# Mutating a nanobody against an Acinetobacter AraC/XylS-type protein

The target was an Acinetobacter HTH AraC/XylS-type domain-containing protein, possibly just one domain of it: MDFIELRLDYLHQHPADQSSLQQLAERVNLTERTLARYSQKELGMSLHEWRQRLKVMQAMSLLNAAHSVESIAFDLGYANASAFINMFKRWMGSTPDQFRKRYTVNE

The starting binder was a nanobody (VHH): QVQLQESGGGLVMTGGSLRLSCAVSGRTFSLFISAWFRQAPGKEREFVSGMFVNGDFTYSADSVKDRFTISRDKTKNTVYLQMNSLKPEDTAVYYCAAAFGLNIERLTTASGLDYWGQGTQVTVSS

Modelled complex:
Amino acid sequence: MDFIELRLDYLHQHPADQSSLQQLAERVNLTERTLARYSQKELGMSLHEWRQRLKVMQAMSLLNAAHSVESIAFDLGYANASAFINMFKRWMGSTPDQFRKRYTVNE
Amino acid sequence: QVQLQESGGGLVMTGGSLRLSCAVSGRTFSLFISAWFRQAPGKEREFVSGMFVNGDFTYSADSVKDRFTISRDKTKNTVYLQMNSLKPEDTAVYYCAAAFGLNIERLTTASGLDYWGQGTQVTVSS
Repeated sequence: MDFIELRLDYLHQHPADQSSLQQLAERVNLTERTLARYSQKELGMSLHEWRQRLKVMQAMSLLNAAHSVESIAFDLGYANASAFINMFKRWMGSTPDQFRKRYTVNE
Repeated sequence: QVQLQESGGGLVMTGGSLRLSCAVSGRTFSLFISAWFRQAPGKEREFVSGMFVNGDFTYSADSVKDRFTISRDKTKNTVYLQMNSLKPEDTAVYYCAAAFGLNIERLTTASGLDYWGQGTQVTVSS
């Protein structure tokens, strides 16, 4: 698995993945330092930040598709709904329920 | 550094259609929000339509929902605004805007956008 495949496919398709930077580097046959450099060069941010953005974007899609907050939290790898709600509010400025009520077509 | 350049504006009759393009260059995949705003003479710049880049989430002002559609072509680094059923009140300078942030309030608020194009004029005649 190369860095392009890691970026485009693996992390997008495995939002609950908890692999360390070292484990991800091994999957793409890179050192941690080289993976971190590629992430900054190719993504303009750390791989950690990229993974968080992917989780938020998937959460928005699932909220728009009427999935429950609890099921979304589980699918994204959070221990409980509260942990997910806190993350979502930190990134989006509103709770998942507030976001769904105001911004989704299902309302 | 990000640069935005709008194109596709012009004169169109009431009921017609127009597609605006916004060419995006620089660190484009680090942009999280893309939006269109417009400003009619003597009015404040107002939100038209916006999107979060990778979540397929879009949101449009009530006055244009069902008529305007925002989209993106990632292979061309281009954001579009498809405008259908145009009305004279849609006459304005249309601006493409973008932000790195994720906060939803930044999507719809001009002060929440980091980068702006120079604008393209759309004129809808009766």

The site was mostly helical. In the starting model, the binder's CDR1 lay against target Glu42, Leu43, Arg53 and Met57. CDR2 covered target Met57, Met60, Met92, Phe99 and Tyr103, while CDR3 reached from target Arg53 and Val56 to Trp91 and the Phe99 to Tyr103 stretch.

Nothing here was measured, and every structure and outcome is a prediction. Residues are numbered sequentially along each chain, without an antibody numbering scheme. All mutations were in the binder, and each candidate was built on and compared with the best design so far, called the parent sequence.

## Candidate 1

Leu31 to Val changed a CDR1 residue with no lasting target contact. Phe100 to Ser changed a CDR3 residue whose backbone hydrogen-bonded to target Arg53.

The candidate ranked higher and became the parent sequence. Val31 remained out of contact, and Ser100 kept the backbone bond, which needs no aromatic ring. The pose shifted: binder Phe32 gained target Met45 and Trp50, and the backbone of binder Phe29 bonded to Trp50, while CDR3 lost some packing on target Trp91 and Met92. Better seating of CDR1 may explain the gain.

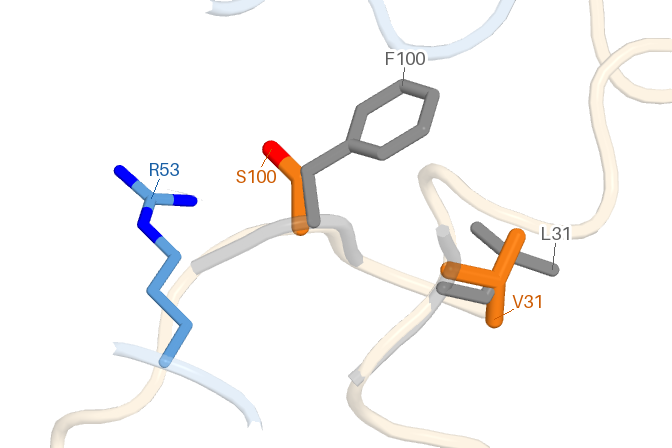
Phe100 to Ser and Leu31 to Val near target Arg53, with the old binder laid onto the new pose (old side chains gray, new ones orange, target residues blue). These views use one predicted model apiece and draw its polar contacts as dashes; the discussion ignores those that don't recur across predictions.

## Candidate 2

Ile33 to Val, away from the target, was paired with Asn54 to Tyr in CDR2. Asn54 had packed on target Met57 and hydrogen-bonded to its backbone.

This was a predicted gain, and both mutations were kept. Tyr54 gave up that bond but lay against target Trp50, Leu54 and Met57. A broad ring plausibly suited this hydrophobic patch better than a small amide, though Val33, still without contacts, may have contributed indirectly.

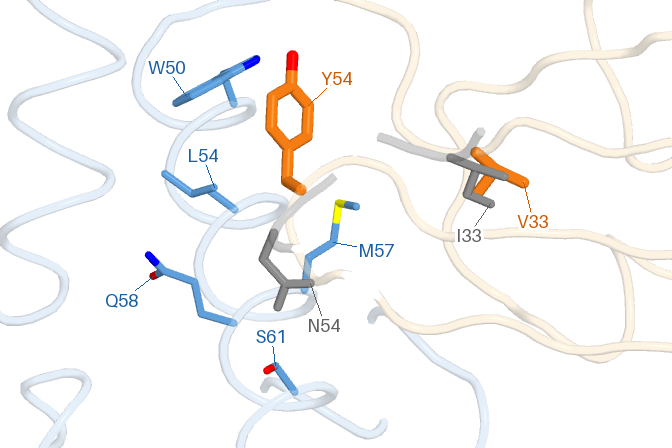
Asn54 to Tyr and Ile33 to Val, with target Trp50, Leu54 and Met57.

## Candidate 3

The mutations were Phe29 to Leu and Tyr59 to Ser. Phe29 had rested on target Leu8 and Leu43, its backbone bonded to Trp50, whereas Tyr59 had no consistent contact.

The pair scored below the parent sequence and was dropped. Leu29 kept the packing without the bond, and Ser59 only grazed target Tyr103. Binder Asp56 gained a bond to target Ser61, but binder Phe57 lost target Thr104, and binder Glu105 lost its bond to Tyr103. Either mutation could have loosened the fit.

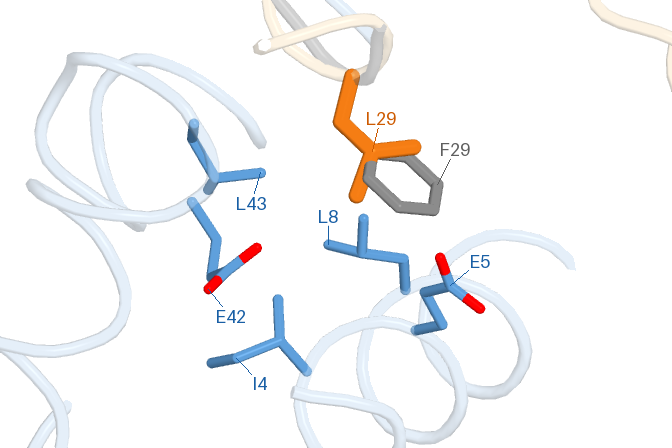
Phe29 to Leu beside target Leu8, Glu42 and Leu43.

## Candidate 4

This candidate combined Phe52 to Tyr, Val53 to Ile, Tyr59 to Asp and Ser100 to His. Phe52 had packed on target Met57 and Met60, Val53 had brushed Met57, Tyr59 was free, and Ser100 made the backbone bond to target Arg53.

It ranked lower. Tyr52 now met target Met60, Met92 and Phe99, Ile53 lost contact, Asp59 reached target Tyr103, and His100 kept the bond. CDR1 lost contacts with target Leu43, Met45 and Trp50, which may have outweighed the additions.

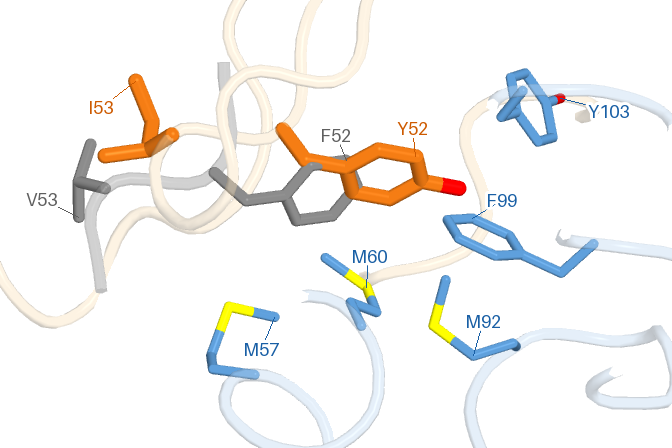
Phe52 to Tyr and Val53 to Ile, with target Met57, Met60, Met92 and Phe99.

## Candidate 5

Ser30 to Val came with Gly55 to Pro. Both old residues had only skimmed the target, Ser30 at Leu43 and Met45, and Gly55 at Met57 and Ser61.

The result was a predicted loss. Val30 packed on target Leu43 and Pro55 on Met57 and Ser61, but binder Arg27 left target Glu42 and Leu43, and binder Phe52 left Met57. Proline restricts the backbone and may have distorted CDR2, although it was not tested alone.

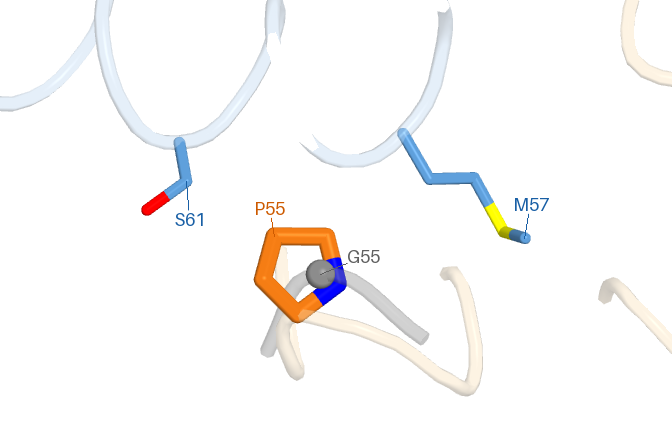
Gly55 to Pro next to target Met57 and Ser61.

## Candidate 6

Phe32 to Ser and Leu102 to Phe altered two central residues. Phe32 had covered target Met45, Trp50, Arg53 and Met57, and Leu102 had touched target Arg53, Val56, Met57 and Trp91.

The candidate scored below its parent sequence. Phe102 added target Met60 and Met92, but Ser32 barely reached Arg53, the pose moved, and CDR1 lost further contacts. Extra bulk in CDR3 apparently could not make up for the missing CDR1 ring.

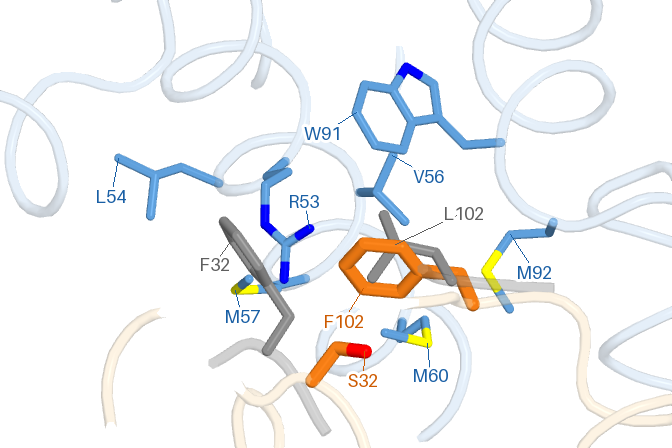
Leu102 to Phe and Phe32 to Ser, with target Arg53, Val56, Met57, Met60 and Trp91.

## Candidate 7

Gly55 to Ile was the only mutation, at a position that had made glancing contact with target Met57 and Ser61.

It ranked higher and was carried forward. Ile55 packed against target Met57, Met60 and Ser61. The gain belonged to this mutation alone, probably because a branched hydrocarbon filled space beside two flexible, nonpolar methionines without proline's backbone constraint.

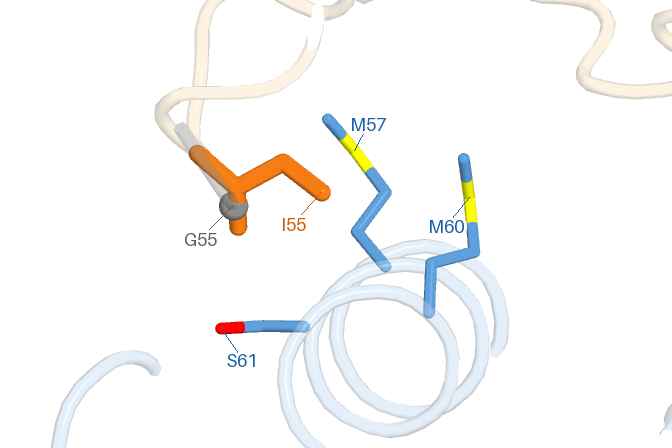
Gly55 to Ile with target Met57, Met60 and Ser61.

## Candidate 8

Phe57 to Val was combined with Leu102 to Glu. Binder Phe57 had spanned target Met60, Asn64, Phe99 and Tyr103, while Leu102 had sat on target Arg53, Val56 and Met57.

A large predicted loss followed. Val57 only brushed target Ser61, Glu102 hardly touched Arg53 and Trp91, and binder Glu105 lost its bond to target Tyr103. Valine was probably too short, and the glutamate brought charge to a largely nonpolar spot without forming a salt bridge to Arg53.

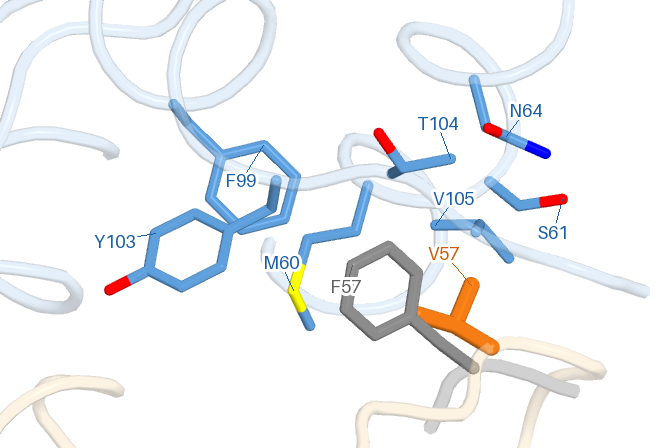
Phe57 to Val facing target Met60, Ser61, Asn64, Phe99 and Tyr103.

## Candidate 9

Next came Phe32 to Ile and Tyr54 to Phe. Both old rings had touched target Trp50 and Met57, with Phe32 also on Met45 and Arg53, and Tyr54 on Leu54.

This candidate ranked far lower and had no reliable modelled pose, so its contacts could not be read. Disturbing both residues around target Trp50 at once may have removed an anchor.

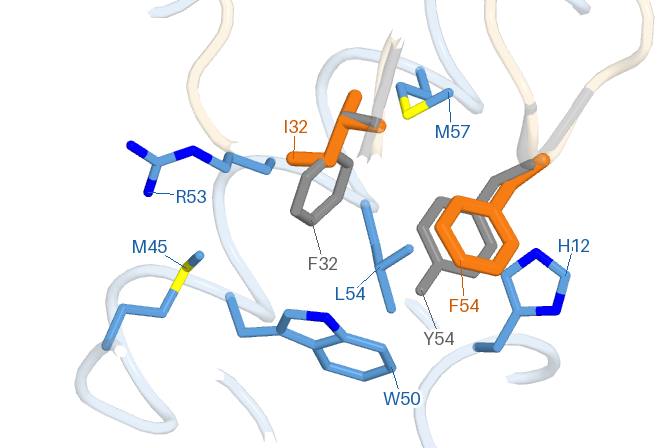
Phe32 to Ile and Tyr54 to Phe, laid onto the parent's pose near target Met45, Trp50, Leu54 and Met57.

## Candidate 10

Arg27 to Tyr accompanied Phe32 to Leu. Arg27 had hydrogen-bonded to the backbone of target Lys41 and packed on Glu42 and Gly44. Phe32 still covered target Met45, Trp50, Arg53 and Met57.

The parent sequence scored above this candidate. Tyr27 lost the bond and merely grazed target Lys41 and Glu42, while Leu32 kept everything except Met45. Arginine's long hydrogen-bonding arm and phenylalanine's reach could both have been missed.

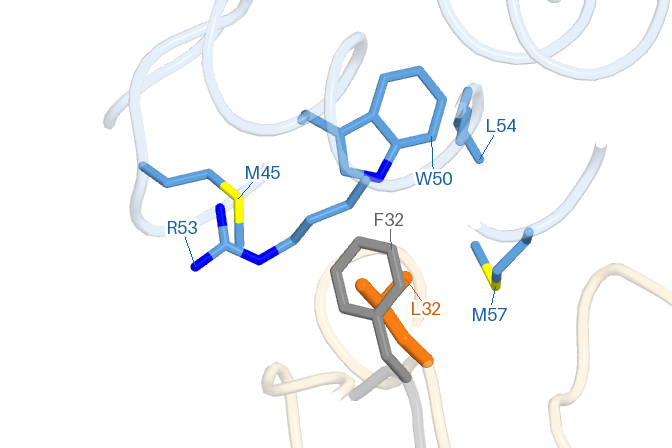
Phe32 to Leu with target Met45, Trp50, Arg53 and Met57.

## Candidate 11

Tyr54 to Phe was tried with Ile104 to Ala. Tyr54 had lain on target Trp50, Leu54 and Met57, and Ile104 on target Met92, Phe99 and Tyr103.

The combination ranked lower. Phe54 touched target Leu8 and Met57, leaving Trp50 and Leu54. Ala104 made backbone bonds with target Met92 and Tyr103 but packed only on Tyr103, and several other binder contacts disappeared. The new bonds seemingly did not repay the lost packing, and tyrosine's hydroxyl may have helped position its ring.

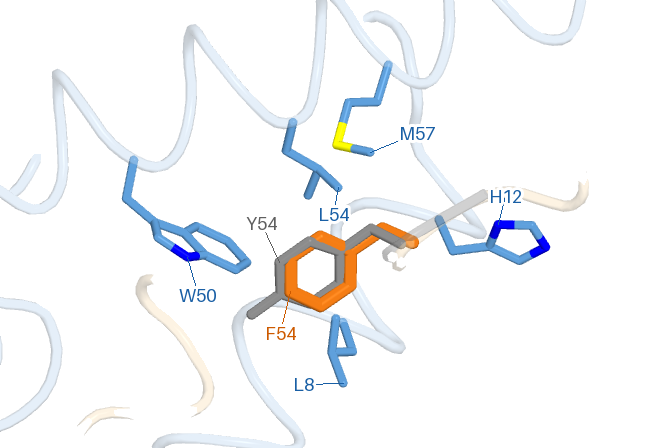
Tyr54 to Phe among target Leu8, His12, Trp50, Leu54 and Met57.

## Candidate 12

The mutations were Phe29 to Leu, Ser34 to Val, Asp56 to Gly and Asn103 to Asp. Phe29 had touched target Glu5 and Leu43 and bonded to Trp50 through its backbone. Binder Asn103 had packed on target Met92 and shared a backbone bond with Trp91. Ser34 and Asp56 had no lasting contacts.

The set scored above the parent sequence and replaced it. Leu29 retained target Leu43 and the Trp50 bond, Asp103 retained only Met92, and Val34 and Gly56 stayed clear. Binder Ile55 also lost target Ser61, so the contacts did not explain the gain. Leu29 had also appeared in candidate 3, suggesting that its accompanying mutations mattered.

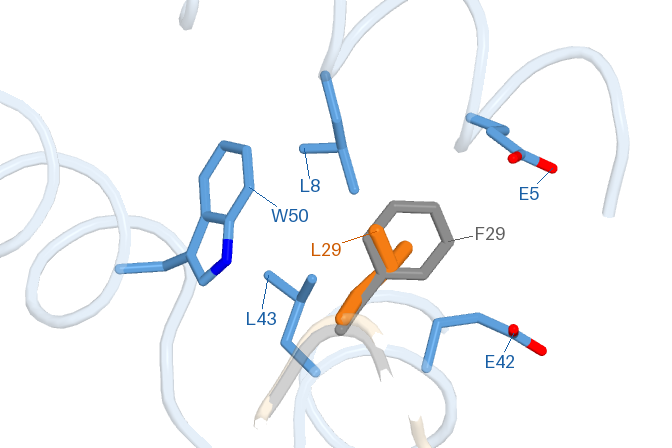
Phe29 to Leu near target Glu5, Leu43 and Trp50.

## Candidate 13

Four aromatics changed together: Phe32 to Leu, Phe52 to Trp, Tyr54 to Arg and Phe57 to His. Phe32 and Tyr54 had covered the patch around target Trp50 and Met57. Phe52 and Phe57 had shared target Met60, with Phe57 extending to Asn64, Phe99 and Tyr103.

The predicted loss was large, and no dependable pose emerged. Changing so many ring shapes while adding charge and polarity probably spoiled the hydrophobic fit, but no single mutation could be blamed.

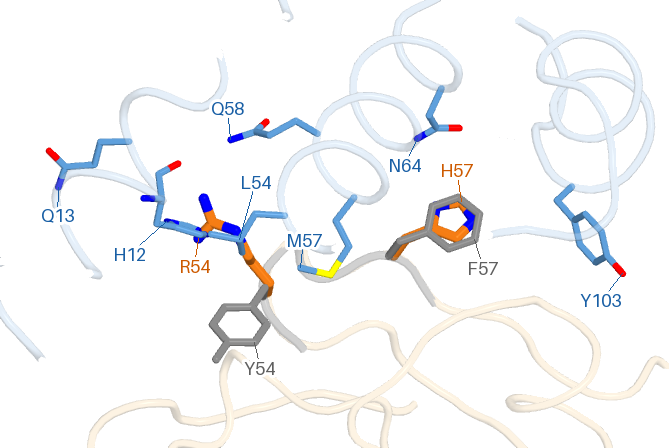
Phe57 to His and Tyr54 to Arg, laid onto the parent's pose near target Leu54, Met57, Asn64 and Tyr103.

## Candidate 14

Ala110 to Pro changed a CDR3 residue that made no regular contact with the target.

It ranked about level with the parent sequence, which was retained. Pro110 also stayed off the target, so this part of the loop apparently tolerated proline without benefiting.

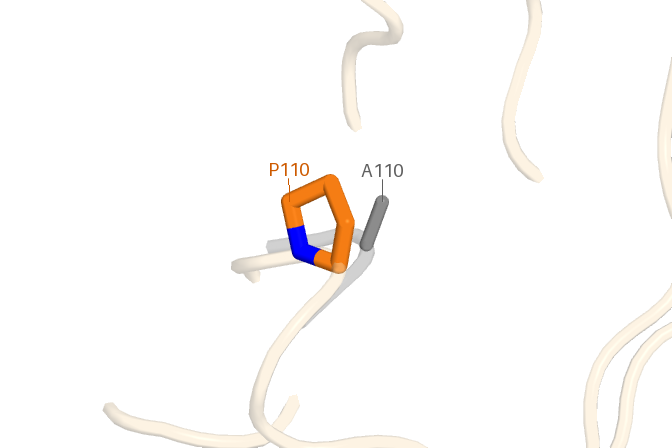
Ala110 to Pro, with no target residue close enough to be drawn.

## Candidate 15

Ser30 to Trp came with Leu107 to Asn, Thr108 to Met and Leu113 to Met. Ser30 had lightly touched target Leu43 and Met45, and the other three, all in CDR3, had no persistent contacts.

This brought a predicted gain, and all four were adopted. Trp30 spread over target Leu43, Gly44 and Met45, Met108 grazed target Tyr103, and binder Leu102 regained target Trp91. Asn107 and Met113 stayed clear. A wide indole lying across this turn was a plausible cause, though it was not isolated.

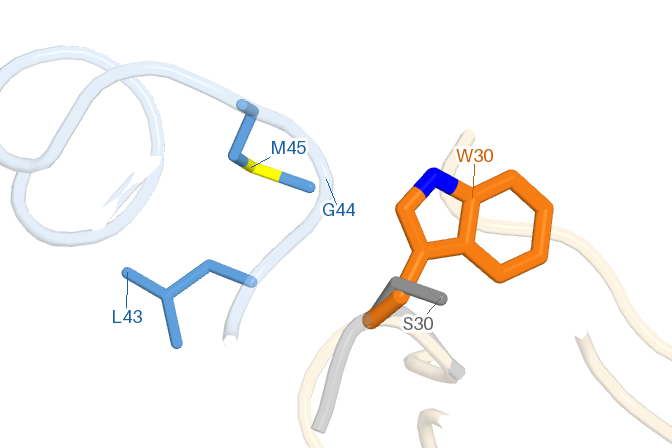
Ser30 to Trp against target Leu43, Gly44 and Met45.

## Candidate 16

Phe52 to Glu was paired with Glu105 to Gln. Phe52 had packed on target Met57 and Met60, and Glu105 had hydrogen-bonded to target Tyr103.

The candidate ranked lower. Glu52 held only Met60, Gln105 just skimmed target Arg102 and Tyr103, and binder Leu102 lost target Trp91. A carboxylate likely suited the methionines poorly, while the neutral amide may have been a weaker acceptor for Tyr103.

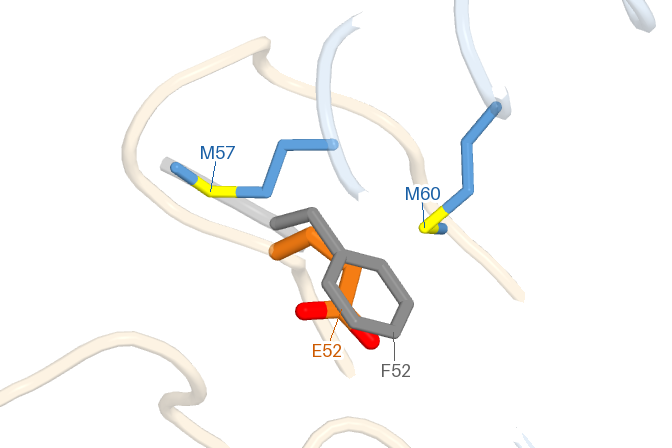
Phe52 to Glu beside target Met57 and Met60.

## Candidate 17

Phe32 to Leu was joined by Leu102 to Ser. Both old residues had packed on target Arg53 and Met57, with Phe32 also on Met45 and Trp50, and Leu102 on Val56 and Trp91.

It scored far below the parent sequence. Leu32 again missed Met45, and Ser102 traded all its packing for a bond to the backbone of target Trp91. Binder Leu29 and Tyr54 lost bonds to target Trp50, and binder Trp30 lost Met45. Shrinking both central side chains probably loosened their neighbours too.

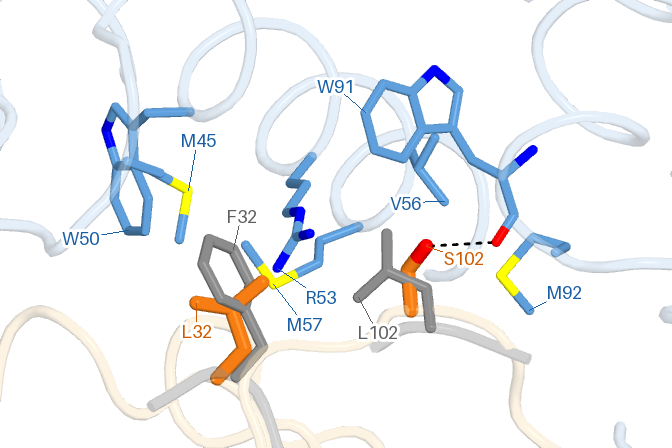
Phe32 to Leu and Leu102 to Ser, with target Met45, Trp50, Arg53, Val56 and Trp91.

## The best design and what the target wants

Candidate 15 was the best overall, ranking far higher than the start with a confidently predicted interface. It carried the mutations of candidates 1, 2, 7, 12 and 15.

Its sequence was: QVQLQESGGGLVMTGGSLRLSCAVSGRTLWVFVVAWFRQAPGKEREFVSGMFVYIGFTYSADSVKDRFTISRDKTKNTVYLQMNSLKPEDTAVYYCAAASGLDIERNMTASGMDYWGQGTQVTVSS

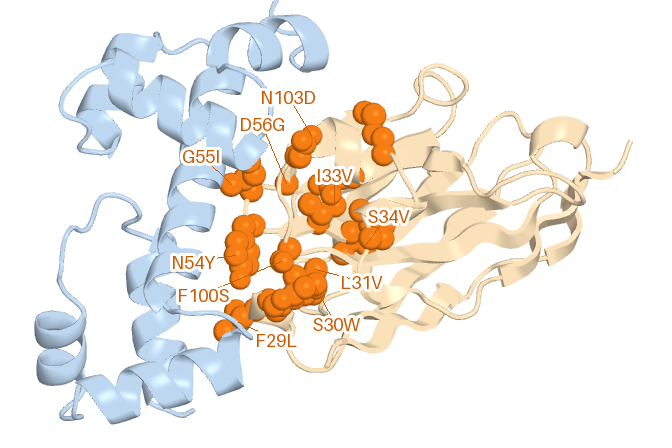
The final complex, with the target pale blue, the binder pale orange and side chains that differ from the start as orange spheres.

The predictions favored broad hydrophobic coverage of target Trp50, Met57 and Met60. On the binder, that meant Phe32 reaching target Met45, Tyr54 against Trp50, Phe52 and Ile55 on Met57 and Met60, and Phe57 extending to Phe99 and Tyr103. Binder Leu102 supplied a medium-sized nonpolar side chain by target Val56 and Trp91, with binder Ile104 on Phe99 and Tyr103. At the CDR1 edge, binder Leu29 and Trp30 covered target Leu43.

The favored polar contacts were binder Arg27 to the backbone of target Lys41, binder Glu105 and Tyr54 to target Tyr103 and Trp50 respectively, and the backbones of binder residues 29 and 100 to target Trp50 and Arg53. A small serine sufficed at binder position 100.

Every candidate replacing binder Phe32, Phe52, Tyr54, Phe57 or Leu102 ranked lower, although those mutations always came in combinations and only Ile55 was an isolated gain. The predictions therefore favored keeping those side chains and filling nonpolar space beside them, while avoiding smaller residues, added charge or trades of packing for a hydrogen bond in that core.